# Substitutions in a minibinder against a putative pterin-4-alpha-carbinolamine dehydratase

Target, a putative pterin-4-alpha-carbinolamine dehydratase from Actinomycetota: MSTPEGWREEDDALVREFELASFPAAIAFVSCVAELAERENHHPDIDIRYRRVTVRWTTHSEGGVTERDREMASRTSACEPT

Starting minibinder, 83 residues: MEPVEVEALKKLSLTEIVSIIGEFALKREEEIGFPLFIEVRPRPKNPDNPNDPNDPDKFIEVRVSFPKKENAEKFKEYLKKLQ

Backbone model:
Amino acid sequence: MSTPEGWREEDDALVREFELASFPAAIAFVSCVAELAERENHHPDIDIRYRRVTVRWTTHSEGGVTERDREMASRTSACEPT
Amino acid sequence: MEPVEVEALKKLSLTEIVSIIGEFALKREEEIGFPLFIEVRPRPKNPDNPNDPNDPDKFIEVRVSFPKKENAEKFKEYLKKLQ
Repeated sequence: MSTPEGWREEDDALVREFELASFPAAIAFVSCVAELAERENHHPDIDIRYRRVTVRWTTHSEGGVTERDREMASRTSACEPT
Repeated sequence: MEPVEVEALKKLSLTEIVSIIGEFALKREEEIGFPLFIEVRPRPKNPDNPNDPNDPDKFIEVRVSFPKKENAEKFKEYLKKLQ
């Protein structure tokens, strides 16, 4: 319902930057997000810059952020190691 | 930066794309150098109907940018072997 914690709404999308401990950790994080995206058949924009990963969720067919995007954003955050 | 666009000769899943890039880059982390920049952009298959709910992100555009040209060329050769 509301913007998930750590995410911001920018240009009709939910955006968050993740800084991982290493490049291997960044790749592992993106792999987790990729598996989620394939299971749900809903895919984000992803930028990887060494240890920094930016993920952007939106629903193009709806022209902006939906509840599905909010759910995917929350599940993306769960890919971050503790 | 030397960009290499990873447009699948066949459409690959996002997990396959990440696996391919990850395998290449992780084995060569030290020599690739940084910044390495990877952009993943899901795109509609039919650009004339980008809001079609029956056409979810079937084409995934990928760009990988290497700071050194030699690594970009190695990546291109790697991709050819996957054909």

The site centred on a target strand, Asp45 to Arg49, with which the binder's second strand paired through backbone hydrogen bonds. Beside it, the binder's first helix covered a largely nonpolar surface formed by target Phe23, Pro24, Ile27, Val30 and Ala34. Binder loops reached target His43 and Tyr50, near opposite ends of the strand.

All structures and binding outcomes here were computed, not measured. Below, target residues are labelled as such, and all others belong to the binder. The starting design served as the first running best.

## 1. Glu29 to Asp, Arg41 to Gln, Asp57 to Glu

Helix residue Glu29 lay against target Phe23, and loop residue Asp57 hydrogen-bonded to the backbone of target His43. On the strand, Arg41 contacted target Asp45, bonded to the backbone of target Ile46 and formed a salt bridge with target Asp47.

Under these substitutions, predicted binding was worse. Asp29 and Gln41 only grazed the target, and Glu57 made no lasting contact. Removing a positive charge beside two aspartates probably hurt, though all three positions lost contacts.

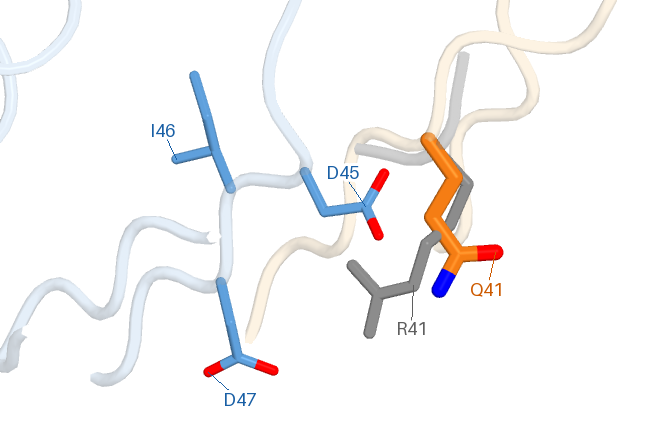
Arg41 to Gln near target Asp45, Ile46 and Asp47, with the old side chain gray, the new one orange and target residues blue. Here and below, any dashes link polar atoms that lie close in one sampled model; the text counts only contacts that most of the models share.

## 2. Thr15 to Trp, Glu39 to Met

Thr15, on the helix, brushed target Ala34, Glu35 and Glu38. Glu39, on the strand, sat near the like charge of target Asp47.

With both substitutions in place, modelled binding was weaker than for the running best. Trp15 rested on target Ala34 and Glu35, and Met39 removed the charge clash. However, Leu14 stopped packing against target Glu38, as did Val40 against target Ile46. The bulky indole may have shifted the binder.

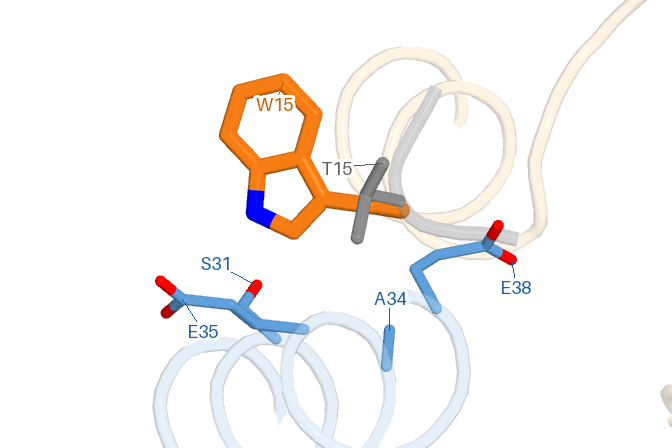
Thr15 to Trp beside target Ser31, Ala34, Glu35 and Glu38.

## 3. Leu14 to Tyr, Leu26 to Val, Arg43 to Lys

On the helix, Leu14 nestled among target Ala34, Glu38 and His43, while Leu26 covered target Phe23, Pro24 and Ile27. Strand residue Arg43 had no stable target partner.

The computed effect on binding was negative. Tyr14 additionally reached target Pro44 and Ile46, Val26 kept the same partners, and Lys43 stayed free. Val40 and Pro42 each lost packing on the target strand, suggesting that the tyrosine crowded its neighbours.

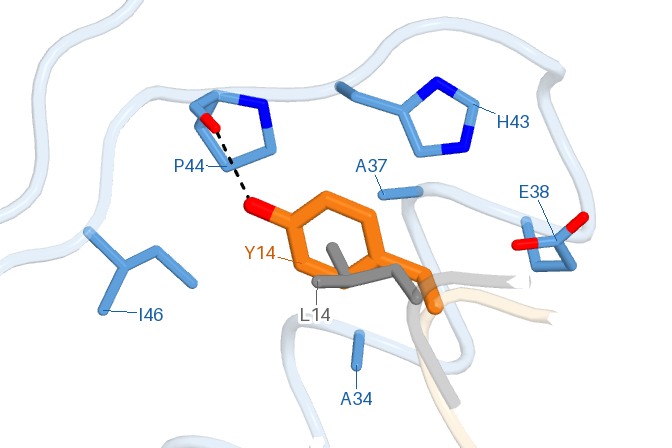
Leu14 to Tyr among target Ala34, Ala37, Glu38, His43, Pro44 and Ile46.

## 4. Leu26 to Ile, Val40 to Ala

Leu26 occupied the patch around target Phe23. Val40 met target Ile46 through both side-chain packing and a backbone hydrogen bond.

Against the running best, this mutant was predicted to tie, and it was not carried forward. Ile26 covered the same patch, while Ala40 lost the packing but kept the hydrogen bond. Backbone pairing may have mattered more than side-chain contact at position 40.

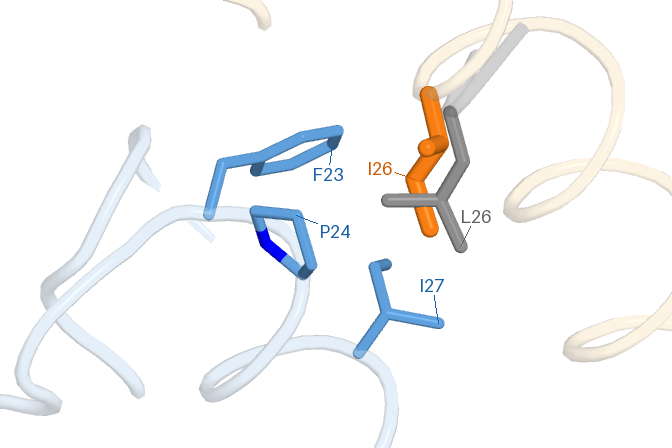
Leu26 to Ile beside target Phe23, Pro24 and Ile27.

## 5. Phe37 to Thr, Val40 to Trp, Asn51 to Thr

Strand residue Phe37 lay across target Asp47 and Arg49, Val40 paired with target Ile46, and loop residue Asn51 touched target Ser61.

What these substitutions did to predicted binding was weaken it. Both threonines made only glancing contact. Trp40 leaned on target His43, backbone pairing with target Ile46 and Ile48 disappeared, and Arg41 lost its salt bridge. An oversized residue at 40, the missing ring at 37, or both probably loosened the strand.

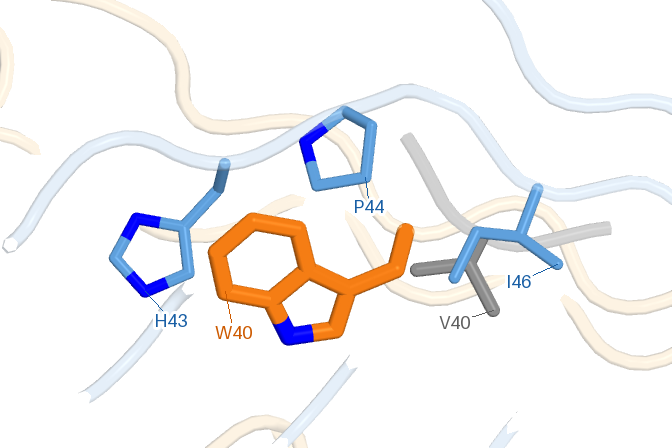
Val40 to Trp near target His43, Pro44 and Ile46.

## 6. Phe34 to Tyr, Ile38 to Leu, Val40 to Trp

Loop residue Phe34 contacted target Phe23 and Tyr50. Ile38 and Val40 paired with and packed against target Ile48 and Ile46, respectively.

This mutant was expected to bind far more weakly than the running best. Tyr34 retained only target Tyr50. Leu38 and Trp40 preserved the backbone pairing, but Arg41 lost its bonds to target Ile46 and Asp47. Both Trp40 mutants shared that loss, which suggested the indole disturbed the adjacent arginine.

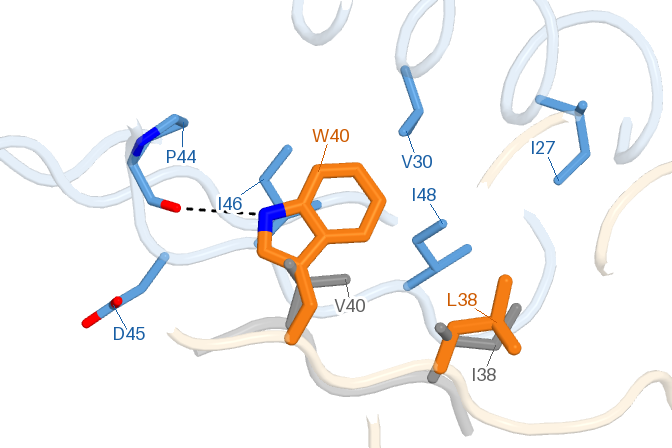
Val40 to Trp and Ile38 to Leu with target Ile27, Val30, Pro44, Asp45, Ile46 and Ile48.

## 7. Leu26 to Tyr, Phe37 to Tyr, Asn51 to Thr

Leu26 spanned target Phe23, Pro24 and Ile27. Phe37 covered target Asp47 and Arg49, and Asn51 met target Ser61.

Under these substitutions, computed binding was worse. Tyr37 and Thr51 kept their partners, but Tyr26 held only target Pro24, and Ser13, Leu14 and Glu29 lost packing. A long, polar-tipped ring at 26 probably fitted the nonpolar patch poorly.

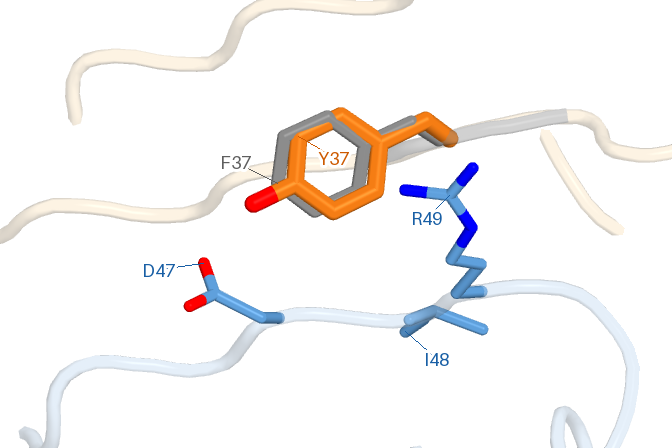
Phe37 to Tyr beside target Asp47, Ile48 and Arg49.

## 8. Phe34 to Tyr, Val40 to Ile

Phe34 rested against target Phe23 and Tyr50, and Val40 against target Ile46.

With this pair in place, predicted binding was stronger, and the mutant became the running best. Tyr34 contacted only target Tyr50, while Ile40 kept both pairing and packing with target Ile46. Isoleucine adds a little nonpolar surface while retaining valine's strand-favouring branch. That may have helped, but no new contact explained the gain, and neither substitution was tested alone.

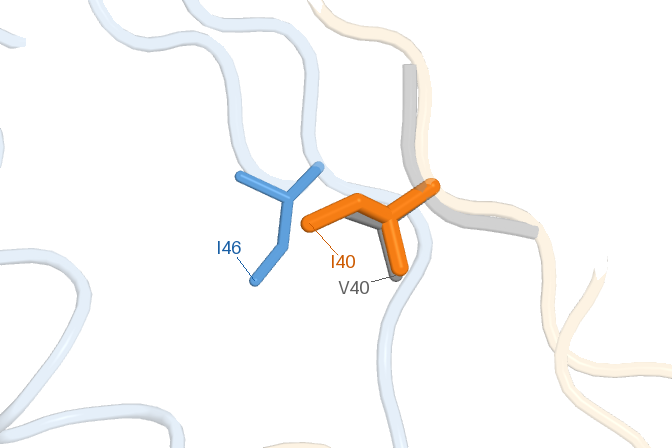
Val40 to Ile beside target Ile46.

## 9. Ala25 to Met, Ile40 to Val, Asp57 to Glu

Helix residue Ala25 touched target Phe23, Ile40 lay on target Ile46, and Asp57 now only skimmed target His43.

The modelled effect on binding was negative. Met25 still met target Phe23, Val40 kept only its backbone bond, and Glu57 had no stable contact. This was consistent with a benefit from Ile40, although Glu57 had also appeared in the weaker first mutant.

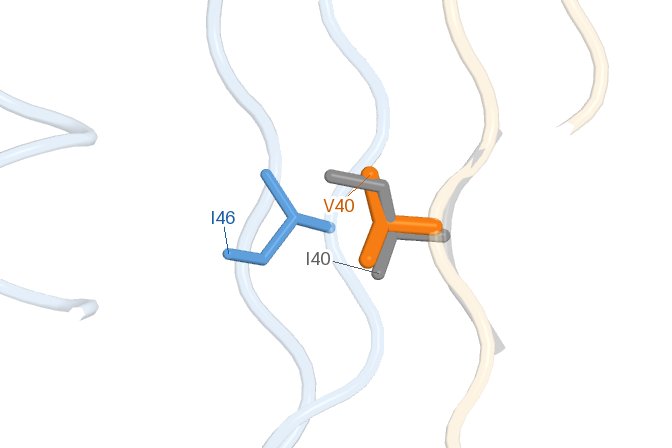
Ile40 to Val beside target Ile46.

## 10. Tyr34 to Leu, Phe37 to Trp, Lys58 to Arg

Tyr34 contacted target Tyr50, Phe37 covered target Asp47 and Arg49, and loop residue Lys58 brushed target Asn41.

Against the running best, the prediction was a tie, so the mutant was set aside. Leu34 held target Tyr50, Trp37 packed only against target Arg49, and Arg58 hydrogen-bonded to target Asn41 and His43. Those bonds may have done little more than replace bonds to water, or been offset by the other changes.

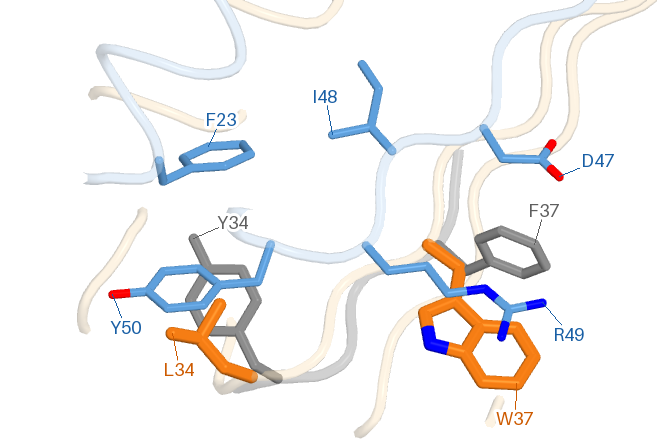
Phe37 to Trp and Tyr34 to Leu with target Phe23, Asp47, Ile48, Arg49 and Tyr50.

## 11. Pro35 to Gly, Leu36 to Ile, Phe37 to Trp

In the loop before the strand, Pro35 made no lasting contact, and Leu36 grazed target Phe23 and Ile48 through Tyr50. Phe37 lay over target Asp47 and Arg49.

What these substitutions did to computed binding was strengthen it, and all three were carried forward. Ile36 settled against target Phe23 and formed a backbone hydrogen bond with target Tyr50, extending the pairing. Trp37 rested on target Arg49 and hydrogen-bonded to target Asp47, which a phenylalanine ring cannot do. Gly35 stayed clear of the target but may have let the loop adjust.

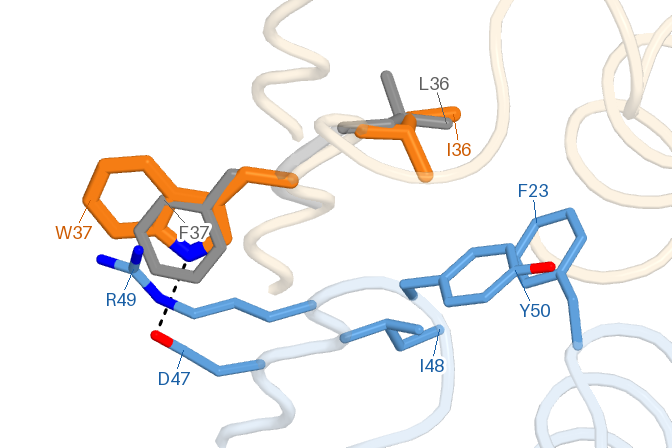
Leu36 to Ile and Phe37 to Trp with target Phe23, Asp47, Ile48, Arg49 and Tyr50.

## 12. Leu26 to Val, Ile38 to Ser, Arg41 to Tyr

Leu26 covered the nonpolar patch, Ile38 paired with target Ile48, and Arg41 engaged target Asp45, Ile46 and Asp47.

This mutant was predicted to bind much more weakly than the running best. Val26 kept its partners, but Ser38 lost both packing and pairing, and Tyr41 retained only target Asp45. The hydrogen bonds from Ile36 and Trp37 also vanished. Removing a hydrophobic anchor and a salt bridge together probably unseated the strand.

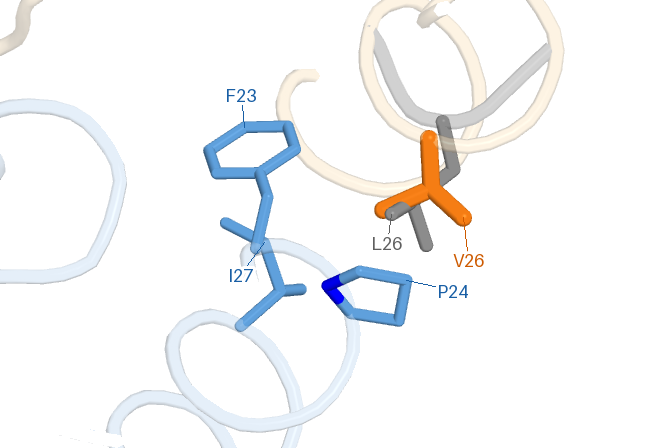
Leu26 to Val beside target Phe23, Pro24 and Ile27.

## 13. Tyr34 to Trp, Ile38 to Phe

Tyr34 leaned on target Tyr50, and Ile38 on target Ile48.

Under these substitutions, modelled binding was far worse. Both larger rings kept the old contacts. Between them, however, Ile36 lost its hold on target Phe23 and Tyr50, and Trp37 its bond to target Asp47. Extra bulk at either position may have displaced the intervening segment.

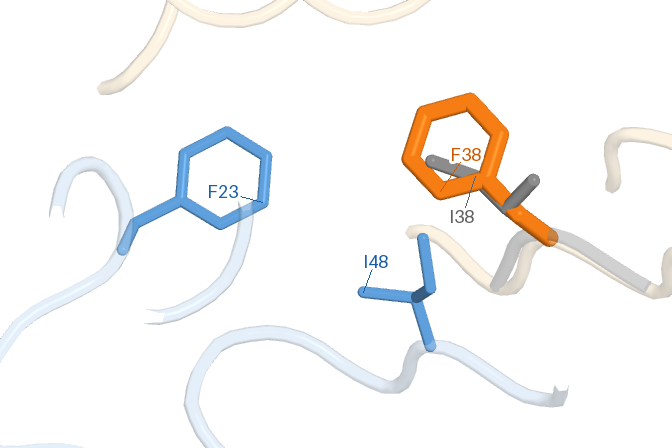
Ile38 to Phe near target Phe23 and Ile48.

## 14. Val6 to Ala, Lys58 to Arg, Ile60 to Gln

Val6, in an early loop, had no stable target contact. Lys58 now skimmed target His60, and Ile60, on the third strand, brushed target His43.

With these substitutions in place, predicted binding was stronger, and the mutant became the running best. Ala6 and Arg58 made no lasting contact, and Gln60 remained marginal. Elsewhere, Leu14 replaced Ile40 in packing against target Ile46, and Ile36 gained packing against target Tyr50. The substituted residues' own contacts did not explain the gain, which may have been indirect.

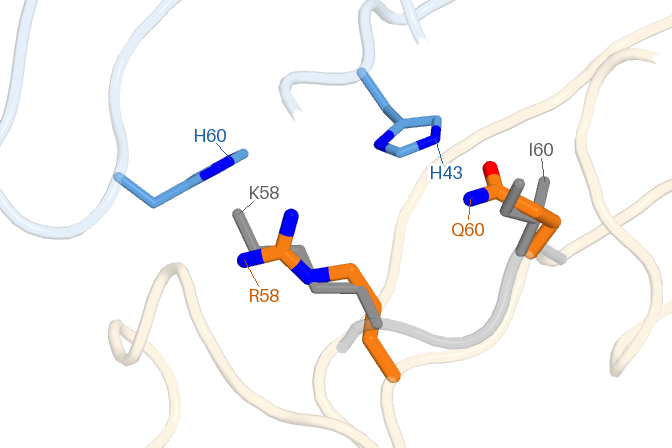
Lys58 to Arg and Ile60 to Gln near target His43 and His60.

## 15. Glu29 to Leu, Ile36 to Phe, Ile40 to Phe

Glu29 and Ile36 each contacted target Phe23 and Tyr50 and hydrogen-bonded to the latter. Ile40 paired with target Ile46.

The predicted effect on binding was negative. Leu29 kept its packing and Phe36 held only target Phe23, so both bonds to target Tyr50 were gone, as was the bond from Trp37 to target Asp47. Phe40 packed against target Ile46 and Arg43 gained a salt bridge with target Asp45, apparently too little to compensate.

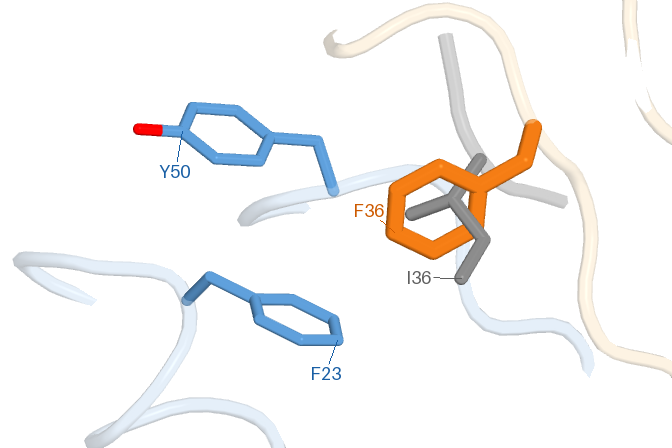
Ile36 to Phe beside target Phe23 and Tyr50.

## 16. Ala25 to Asp, Arg41 to Lys, Pro42 to Val

Ala25 touched target Phe23, Arg41 bridged to target Asp47, and strand residue Pro42 fitted against target His43, Pro44 and Asp45.

Against the running best, this mutant lost heavily on predicted binding. It could not be placed reliably on the target, so its contacts were unknown. A charge beside target Phe23, lysine's more limited hydrogen bonding and the loss of proline's rigidity were all plausible causes.

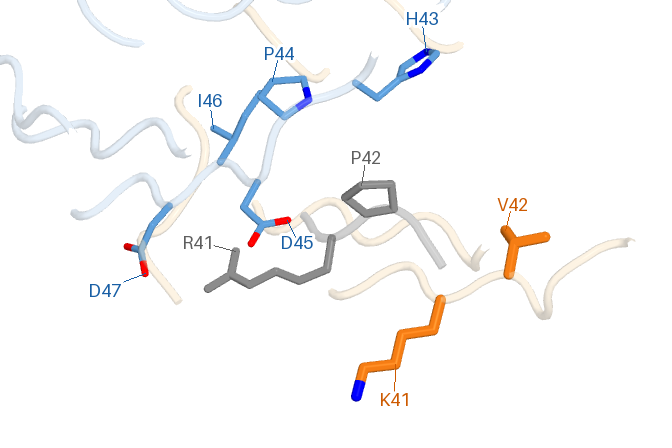
Pro42 to Val and Arg41 to Lys, overlaid on the earlier design's pose, with target His43, Pro44, Asp45, Ile46 and Asp47.

## The final design and what the target wants

Mutant 14 was the overall best: MEPVEAEALKKLSLTEIVSIIGEFALKREEEIGYGIWIEIRPRPKNPDNPNDPNDPDRFQEVRVSFPKKENAEKFKEYLKKLQ

It carried Ala6, Tyr34, Gly35, Ile36, Trp37, Ile40, Arg58 and Gln60. Its interface was modelled with confidence, and its predicted binding was far better than that of the starting design.

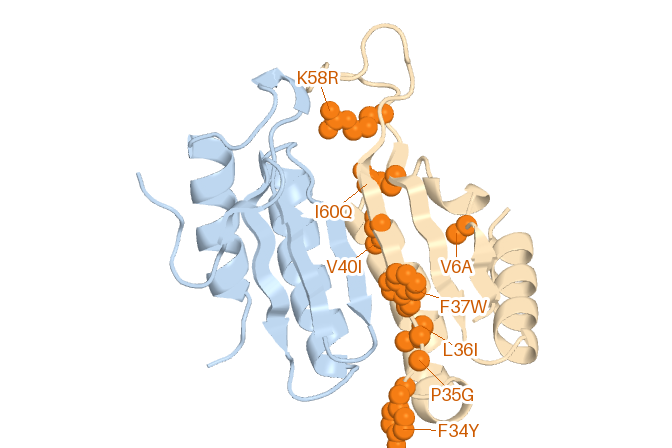
The final complex, with the target pale blue, the binder pale orange and side chains that differ from the start as orange spheres.

The predictions favoured backbone pairing of binder positions 36, 38 and 40 with target Tyr50, Ile48 and Ile46, with isoleucine at all three. Around target Asp47, they favoured a hydrogen-bonding tryptophan at 37 and a salt-bridging arginine at 41, followed by Pro42. On the helix, the preferred design kept aliphatic Leu14, Val18, Ala25 and Leu26 against the largely nonpolar surface, with Glu29 bonded to target Tyr50.

Because substitutions always came in groups, preferences at single positions remained inferences. The predictions argued against aromatic residues at 14, 15, 26, 36, 38 and 40, against serine at 38 or aspartate at 25, and against replacing Arg41. Overall, they favoured side chains that kept the paired strand seated over larger ones that gained contacts at their neighbours' expense.